The target was the U-box domain of human ubiquitin conjugation factor E4 B.

Target sequence: DAPDEFRDPLMDTLMTDPVRLPSGTIMDRSIILRHLLNSPTDPFNRQTLTESMLEPVPELKEQIQAWMREKQNS

Starting nanobody (VHH), numbered sequentially along the chain: EVQLLESGGGLVQPGGSLRLSCAASGFFEGVILMSWVRQAPGKGPEWVSGILSNGDFAYYAASVKGRFTISRDNSKNTLYLQMNSLRAEDTAVYYCARRMFIGGRIYTDPRGQGTLVTVSS

The predicted pose of the binder on its target:
Amino acid sequence: DAPDEFRDPLMDTLMTDPVRLPSGTIMDRSIILRHLLNSPTDPFNRQTLTESMLEPVPELKEQIQAWMREKQNS
Amino acid sequence: EVQLLESGGGLVQPGGSLRLSCAASGFFEGVILMSWVRQAPGKGPEWVSGILSNGDFAYYAASVKGRFTISRDNSKNTLYLQMNSLRAEDTAVYYCARRMFIGGRIYTDPRGQGTLVTVSS
């Protein structure tokens, strides 16, 4: 029911804190951080990835929050 | 033409085990995420487990971690879910799902018919 662009690609859950990987892929912060505990790699291209390389996507976070508010009012 | 076909469900006692299979047809270049989703009667779908084609790494929902094991057999294009220590709350229709990451785009196959798992004494 949520648009695909608002959902995490690994778990298909609504993102609460979207971050951009160096590859351009957007994931939820909690999910990629859990992956990094097991493997210091980007899950999709296996390049080295550390927490410091993650870049917040605040415009997407706001879009998701706005979408959630709209669903609550309808 | 069936692209995903689930099998292996059945009736099992609490504490028992089952192994589910998902036959997948067709391959694409790129990264493939195969996953299991279940739907209990009267409830919404619940993601259970997933595995990526480009790594050895499997992912599990907290409710099944330690009891279920996801795996793939690339030679047979088959996804498996080994379910151990089954509980009544695991009763559901289990579906496999395939998501493909090609050129930065996401493609999702329609889910199959599913396979029913019933855990009851």

All structures and binding effects described here were computed, and experiments would be needed to confirm them.

The first mutant, L33W in the binder's CDR1, was predicted to weaken binding. Neither it nor the starting nanobody could be placed reliably on the target, so no contacts explained why the bulky indole fared worse than leucine. The starting design remained the reference, the best design so far and the parent of the next mutant.

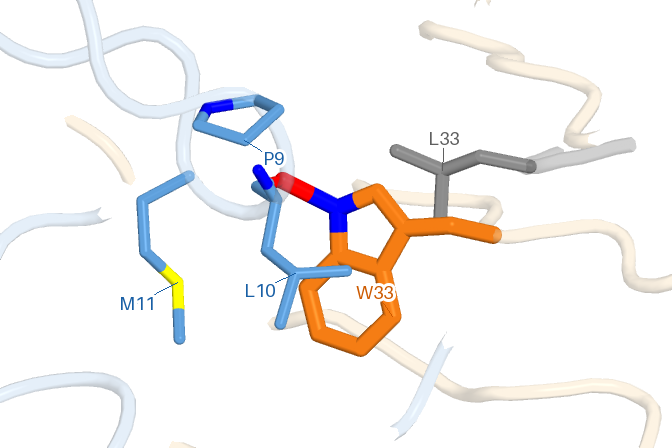
L33W near target Pro9, Leu10 and Met11, with the old side chain in gray, the new one in orange and target residues in blue. In every panel, a dashed line is a polar contact in that particular model; a bond that most other predictions lack is treated as absent in the text.

N54Y/F101Y was slightly favored by the calculation and became the reference. A defined binding mode now emerged. In CDR2, Tyr54 lay against target Pro43 and Arg46 and hydrogen-bonded to the Pro43 backbone. In CDR3, Tyr101 met target Phe44 and hydrogen-bonded to the backbone of target Pro9. Tyrosine pairs a flat ring with a hydroxyl, which may suit a surface where nonpolar side chains lie beside exposed backbone, although neither mutation was tested alone.

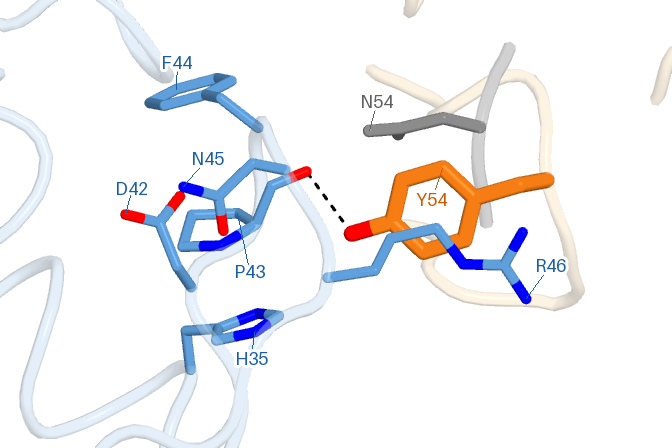
N54Y beside target Pro43, Phe44 and Arg46.

The triple mutant I32V/G104P/I106V was predicted to strengthen binding and was carried forward. None of the new side chains touched the target consistently. Elsewhere, framework Trp47 came against target Asp12, while binder Arg99 lost its salt bridge to that residue. Proline may have helped by stiffening CDR3, but the contacts did not account for the gain.

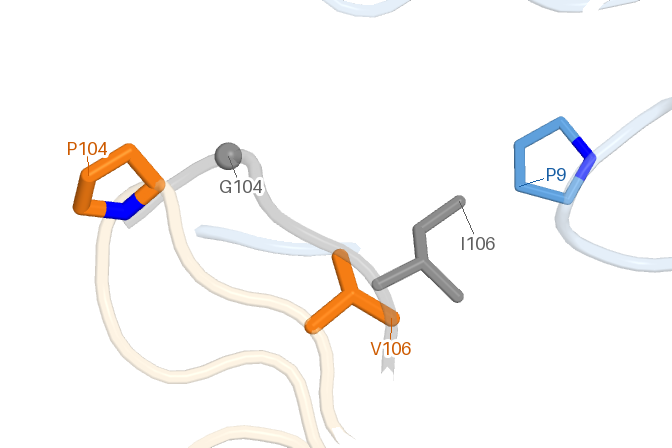
I106V and G104P, shown with target Pro9.

L33F/Y59T/Y101K was predicted to destabilize the complex severely, and its orientation on the target became uncertain. In the reference, binder Leu33 and Tyr59 had both covered target Leu10, with Tyr59 also touching target Met11 and hydrogen-bonding to His35. Binder Tyr101 had rested on target Phe44. The mutations thus altered the partners of both Leu10 and Phe44, and any of them could have been responsible.

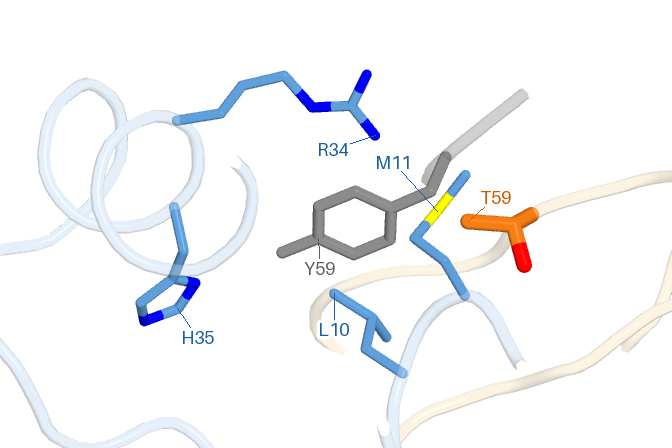
Y59T near target Leu10, Met11 and His35.

The calculation disfavored L33M/Y54F/F57M/Y101L. Binder Met33 and Leu101 still reached target Leu10 and Phe44, respectively, and binder Arg99 regained its salt bridge. However, Phe54, lacking a hydroxyl, lost both the hydrogen bond and the packing with target Pro43, and Met57 fell short of target Ser39. The missing hydrogen bond was a plausible cost, though it was not isolated.

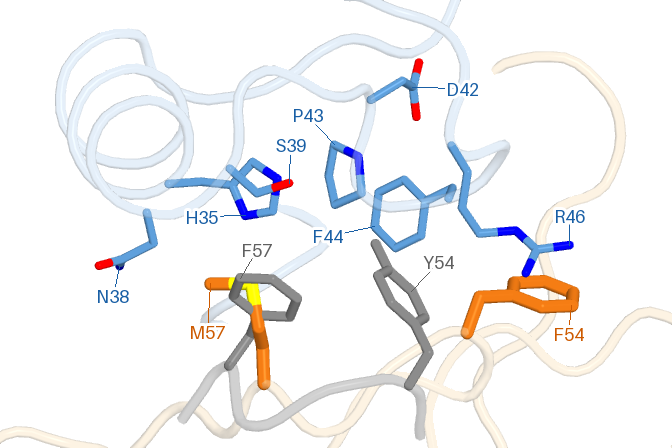
Y54F and F57M with target His35, Asn38, Ser39, Pro43 and Arg46.

L33G on its own was predicted to weaken binding. It removed the side chain that had rested against target Leu10, and no dependable binding mode remained. Together with the tryptophan result, this suggested that binder position 33 needed a hydrophobic group of moderate size.

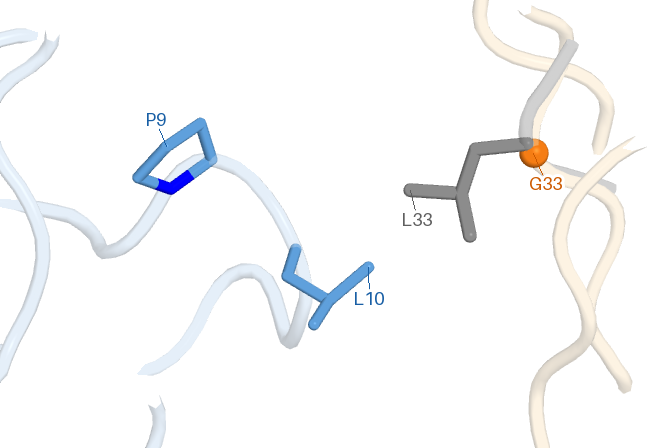
L33G next to target Pro9 and Leu10.

V31D/Y101M left predicted binding essentially unchanged, so the reference was kept. Binder Asp31 gave up valine's contact with target Phe44, but neighboring Val32 took it over, and Met101 touched the ring as tyrosine had. The nanobody shifted: its Ser53 and Asp56 gained a hydrogen bond and a salt bridge with target Arg46, while its Tyr54 left target Pro43 and its Leu52 left target Leu10. Gains and losses apparently balanced.

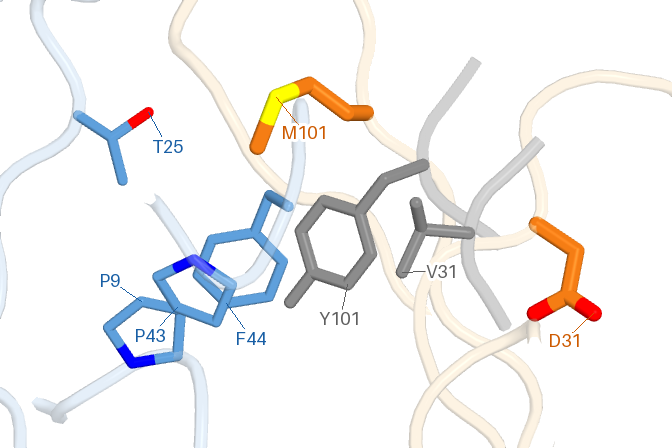
Y101M and V31D around target Pro43 and Phe44.

With V31D/D56G/Y101M, the calculation again showed no clear preference, and the mutations were not retained. Binder Asp56 had made no lasting contact in the reference, so glycine there probably cost little. Met101 touched target Thr25 and Phe44. Binder Tyr54 traded its hydrogen bond to target Pro43 for bonds to Thr41 and the Asp42 backbone, while binder Phe57 drew away from target His35 and Asn38.

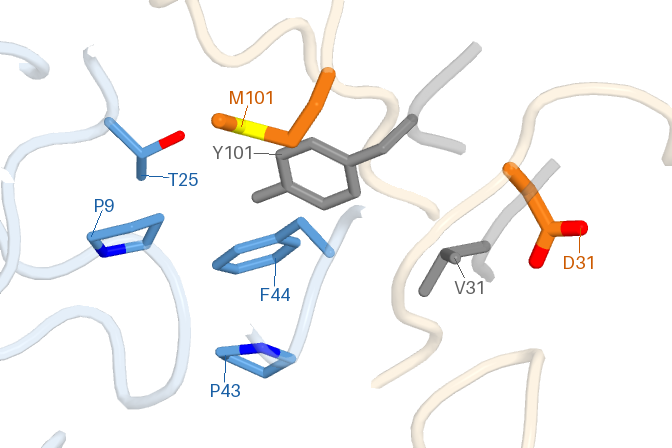
Y101M and V31D with target Pro9, Thr25 and Phe44.

V31M/F57N was strongly disfavored by the calculation, and the mutant could not be positioned with confidence. Binder Val31 had touched target Phe44, and binder Phe57 had spanned target His35, Asn38 and Ser39. Because position 31 had already tolerated aspartate, replacing the broad ring at 57 with a short polar amide was the likelier cause.

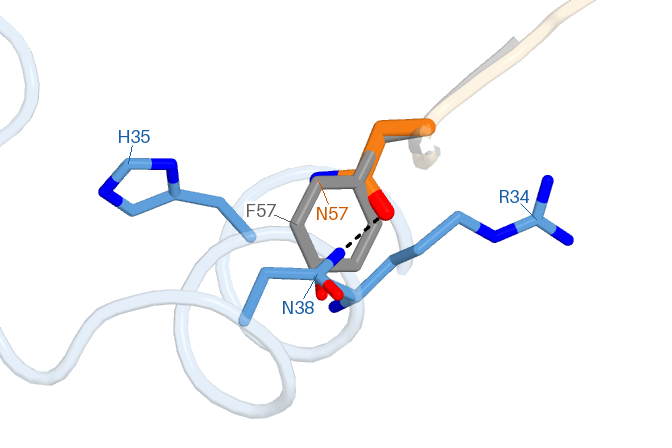
F57N near target Arg34, His35 and Asn38, with the old binder laid onto the new pose.

L33M/F57M/R99K was predicted to stabilize the complex and became the new reference. Both methionines preserved the contacts of the residues they replaced. Whereas Arg99 had only grazed target Pro9, Lys99 hydrogen-bonded to its backbone and formed a salt bridge with target Asp12. Binder Val32 replaced Val31 against target Phe44, and binder Tyr101 and Pro104 reached target Asn45 and Gly24, respectively. The same methionines had appeared in a disfavored mutant, so the difference probably lay in adding lysine, keeping Tyr54 and Tyr101, or both.

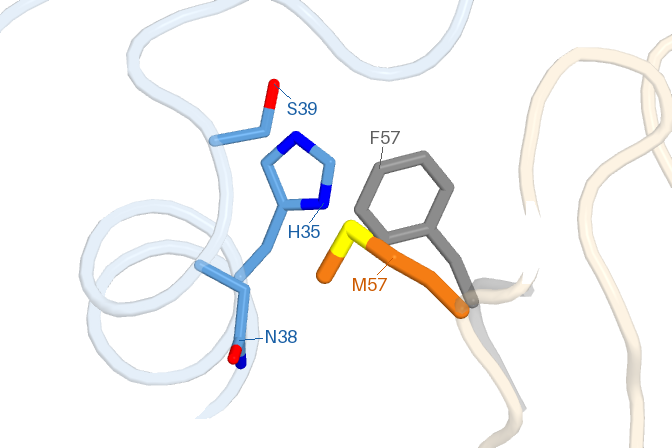
F57M beside target His35, Asn38 and Ser39.

Weaker binding was predicted for V32F/A58P/Y101M. Despite its size, Phe32 lost valine's contact with target Phe44, and Pro58, like the alanine before it, did not engage the target. Met101 kept target Phe44 but lost Asn45. Binder Met57, Tyr59 and Pro104 also shed packing contacts, which suggested a poorer overall fit that gains elsewhere did not repay.

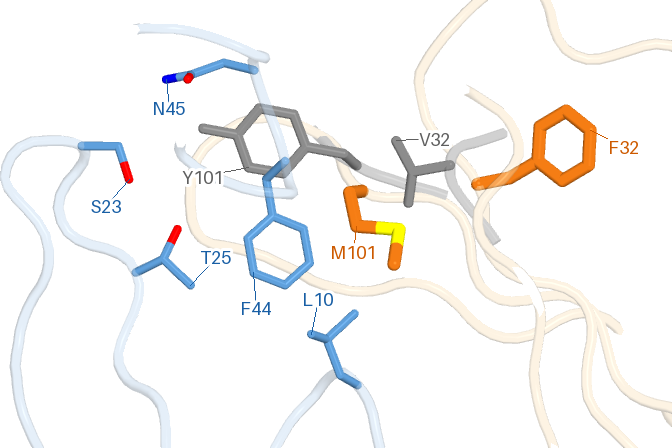
Y101M and V32F with target Leu10, Phe44 and Asn45.

The calculation favored F28T/G30N/S53I/G55N, and all four mutations passed into the reference. None of these CDR1 and CDR2 positions held the target firmly before or after, although Asn55 brushed target Ser39 and binder Tyr54 gained a hydrogen bond to target Thr41. An indirect effect on loop shape was possible, but the contacts offered little explanation.

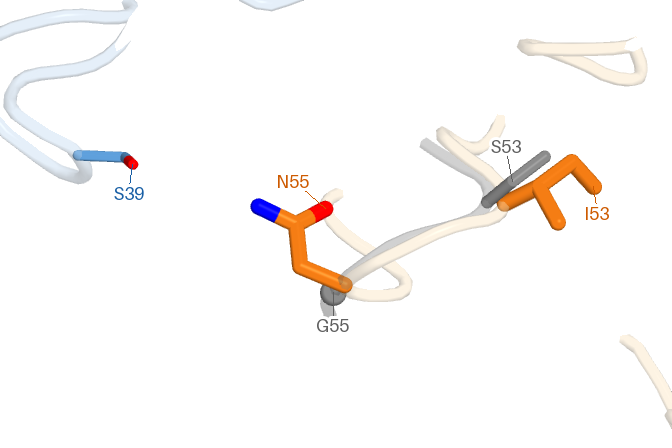
G55N and S53I, shown with target Ser39.

L52I/M57Q/Y101H/P104N was predicted to weaken binding greatly. Several contacts were nevertheless added: Ile52 settled against target Leu10, Gln57 hydrogen-bonded to target His35, and His101 bonded to the backbone of target Phe44. Against this, His101 lost target Asn45, and Asn104 lost proline's contact with target Gly24 and its backbone hydrogen bond to Thr25. New hydrogen bonds must repay the cost of removing water from polar groups, and these may not have offset the losses in CDR3.

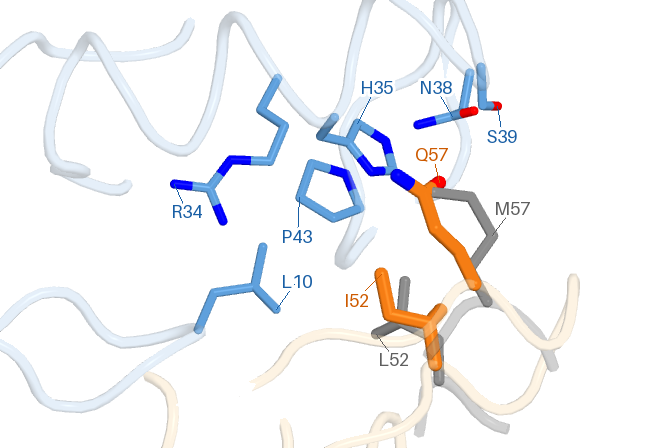
M57Q and L52I among target Leu10, His35, Asn38 and Pro43.

For D56G/Y101Q/P104K, the calculation predicted a much less stable complex. Position 56 remained away from the target. Gln101 kept target Phe44 but not Asn45, and Lys104 only skimmed target Ser23 through Thr25, without the backbone hydrogen bond. Since D56G had been part of a neutral mutant, the CDR3 mutations were the more probable cause.

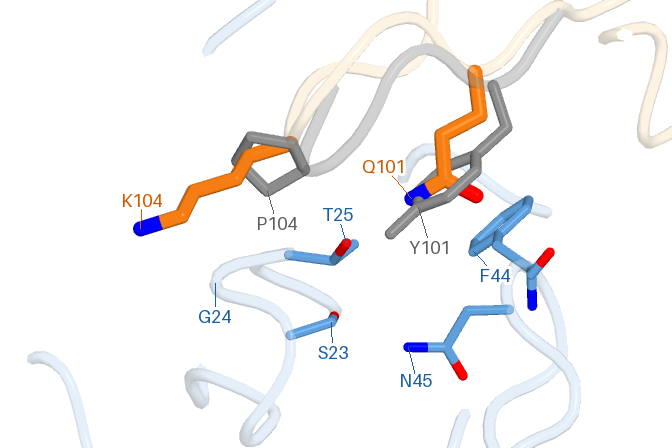
Y101Q and P104K with target Gly24, Thr25, Phe44 and Asn45.

The single mutation L52F was predicted to strengthen binding slightly and was adopted. Leucine had made only glancing contact with target Leu10, His35 and Pro43, whereas phenylalanine fitted against Leu10, Pro43 and Phe44. The larger ring presumably filled this hydrophobic patch better. Nearby, binder Tyr54 moved its hydrogen bond from target Thr41 to the Pro43 backbone, and binder Tyr59 took over from Met57 in packing against target His35.

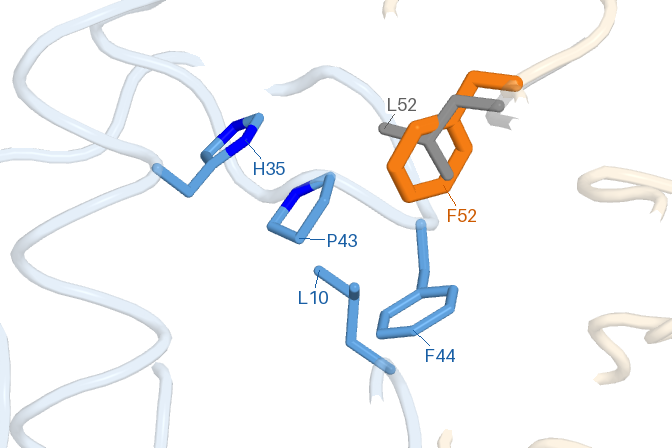
L52F amid target Leu10, His35, Pro43 and Phe44.

F52M/Y54E/Y59H was heavily disfavored by the calculation. Met52 no longer reached target Phe44. Glu54 stayed beside target Arg46 without forming a salt bridge and lost the hydrogen bond to target Pro43, while His59 kept target Leu10 but let go of His35. Binder Lys65 also approached the like charge of target Arg34. Smaller side chains seemed unable to replace the large CDR2 aromatics together.

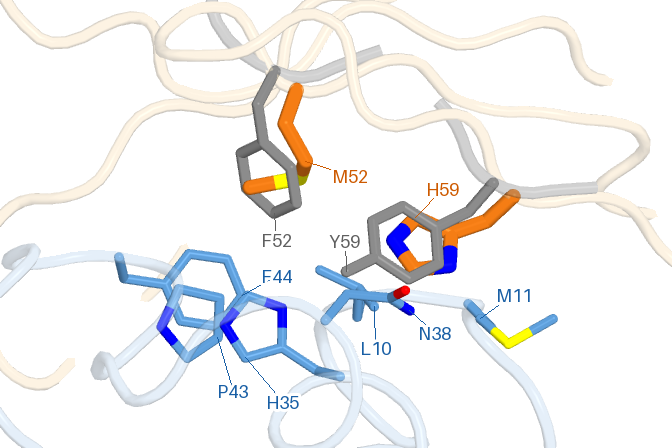
F52M and Y59H with target Leu10, His35, Pro43 and Phe44.

M57N alone was predicted to destabilize the complex. Methionine had leaned on target Asn38, but the shorter asparagine found no persistent partner. Binder Tyr59 also lost its packing against target His35, and binder Lys65 again neared target Arg34. This agreed with the earlier mutant containing F57N and suggested that position 57 needed nonpolar reach toward the target helix.

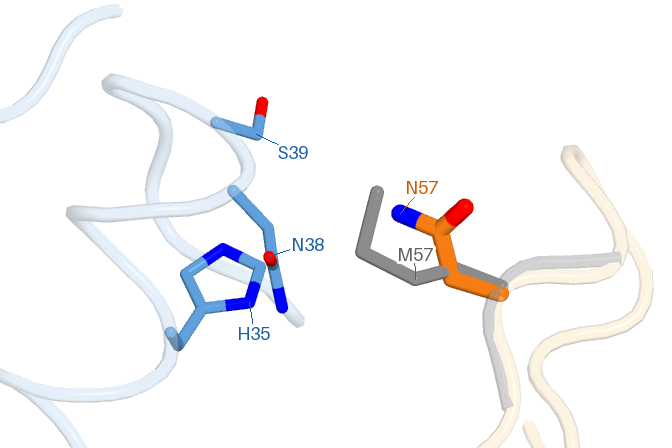
M57N beside target His35, Asn38 and Ser39.

Much weaker binding was predicted for M57N/Y59H/K99F/Y101H, which sat on the target in a different orientation. Phe99 could not reproduce lysine's bonds to target Pro9 and Asp12 and lay against target Phe44 instead. His101 moved to target Leu10, while Asn57 and His59 hydrogen-bonded to target Asp12, with His59 also reaching target Asp4 and Arg7. The new contacts apparently did not make up for the abandoned arrangement.

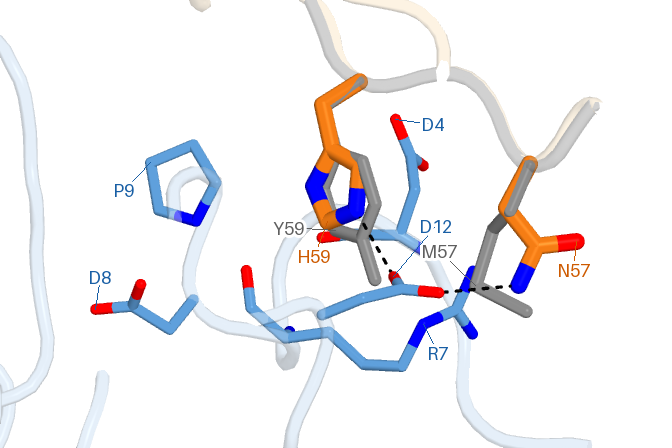
Y59H and M57N near target Asp4, Arg7, Pro9 and Asp12, with the old binder laid onto the new pose.

M57T/P104S was predicted to destabilize the complex sharply. Thr57 lost contact with target Asn38. Ser104 kept the backbone hydrogen bond to target Thr25 and added a bond to the backbone of target Ser23, but gave up proline's packing against Gly24. Binder Phe52 and Tyr59 both withdrew from target Leu10, suggesting that changes at the edges had loosened the hydrophobic center.

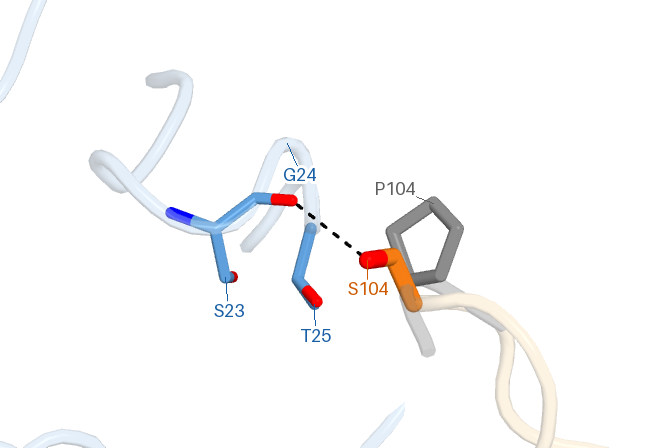
P104S beside target Ser23, Gly24 and Thr25.

The best design overall was therefore the reference established by L52F. The calculation favored it far above the starting nanobody, although confidence in its modelled interface was only moderate. It carried F28T/G30N/I32V/L33M/L52F/S53I/N54Y/G55N/F57M/R99K/F101Y/G104P/I106V.

Final sequence: EVQLLESGGGLVQPGGSLRLSCAASGFTENVVMMSWVRQAPGKGPEWVSGIFIYNDMAYYAASVKGRFTISRDNSKNTLYLQMNSLRAEDTAVYYCARKMYIGPRVYTDPRGQGTLVTVSS

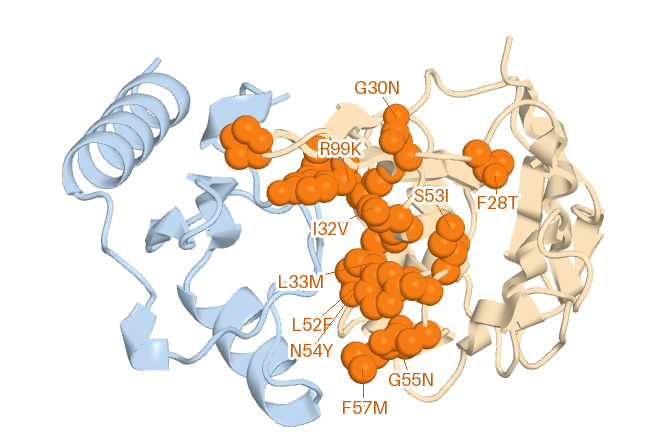
The whole final complex, with the target in pale blue, the binder in pale orange and side chains that differ from the start as orange spheres.

The predictions favored a binder that covered target Leu10, Pro43 and Phe44 with hydrophobic side chains. This called for a medium-sized residue such as methionine or leucine at binder position 33 and phenylalanine at 52, with binder Val32, Tyr101 and Val106 gathered around the Phe44 ring. Specific polar contacts bordered this center: Tyr54 bonded to the target's Pro43 backbone, Tyr59 to target His35, and Lys99 to the target's Pro9 backbone and Asp12, which framework Trp47 also touched. At the edges, the preferred designs had methionine or phenylalanine at 57 to reach target Asn38, and proline at 104 against target Gly24 and Thr25.

The calculation disfavored glycine or a large aromatic at binder position 33, short polar residues at 57, and every mutant that replaced Tyr54, Tyr59 or Pro104. Replacing Tyr101 was at best neutral. Many of these preferences came from combined mutations and were less certain than those isolated at 33, 52 and 57. In general, the predictions did not reward extra hydrogen bonds gained at the expense of established packing.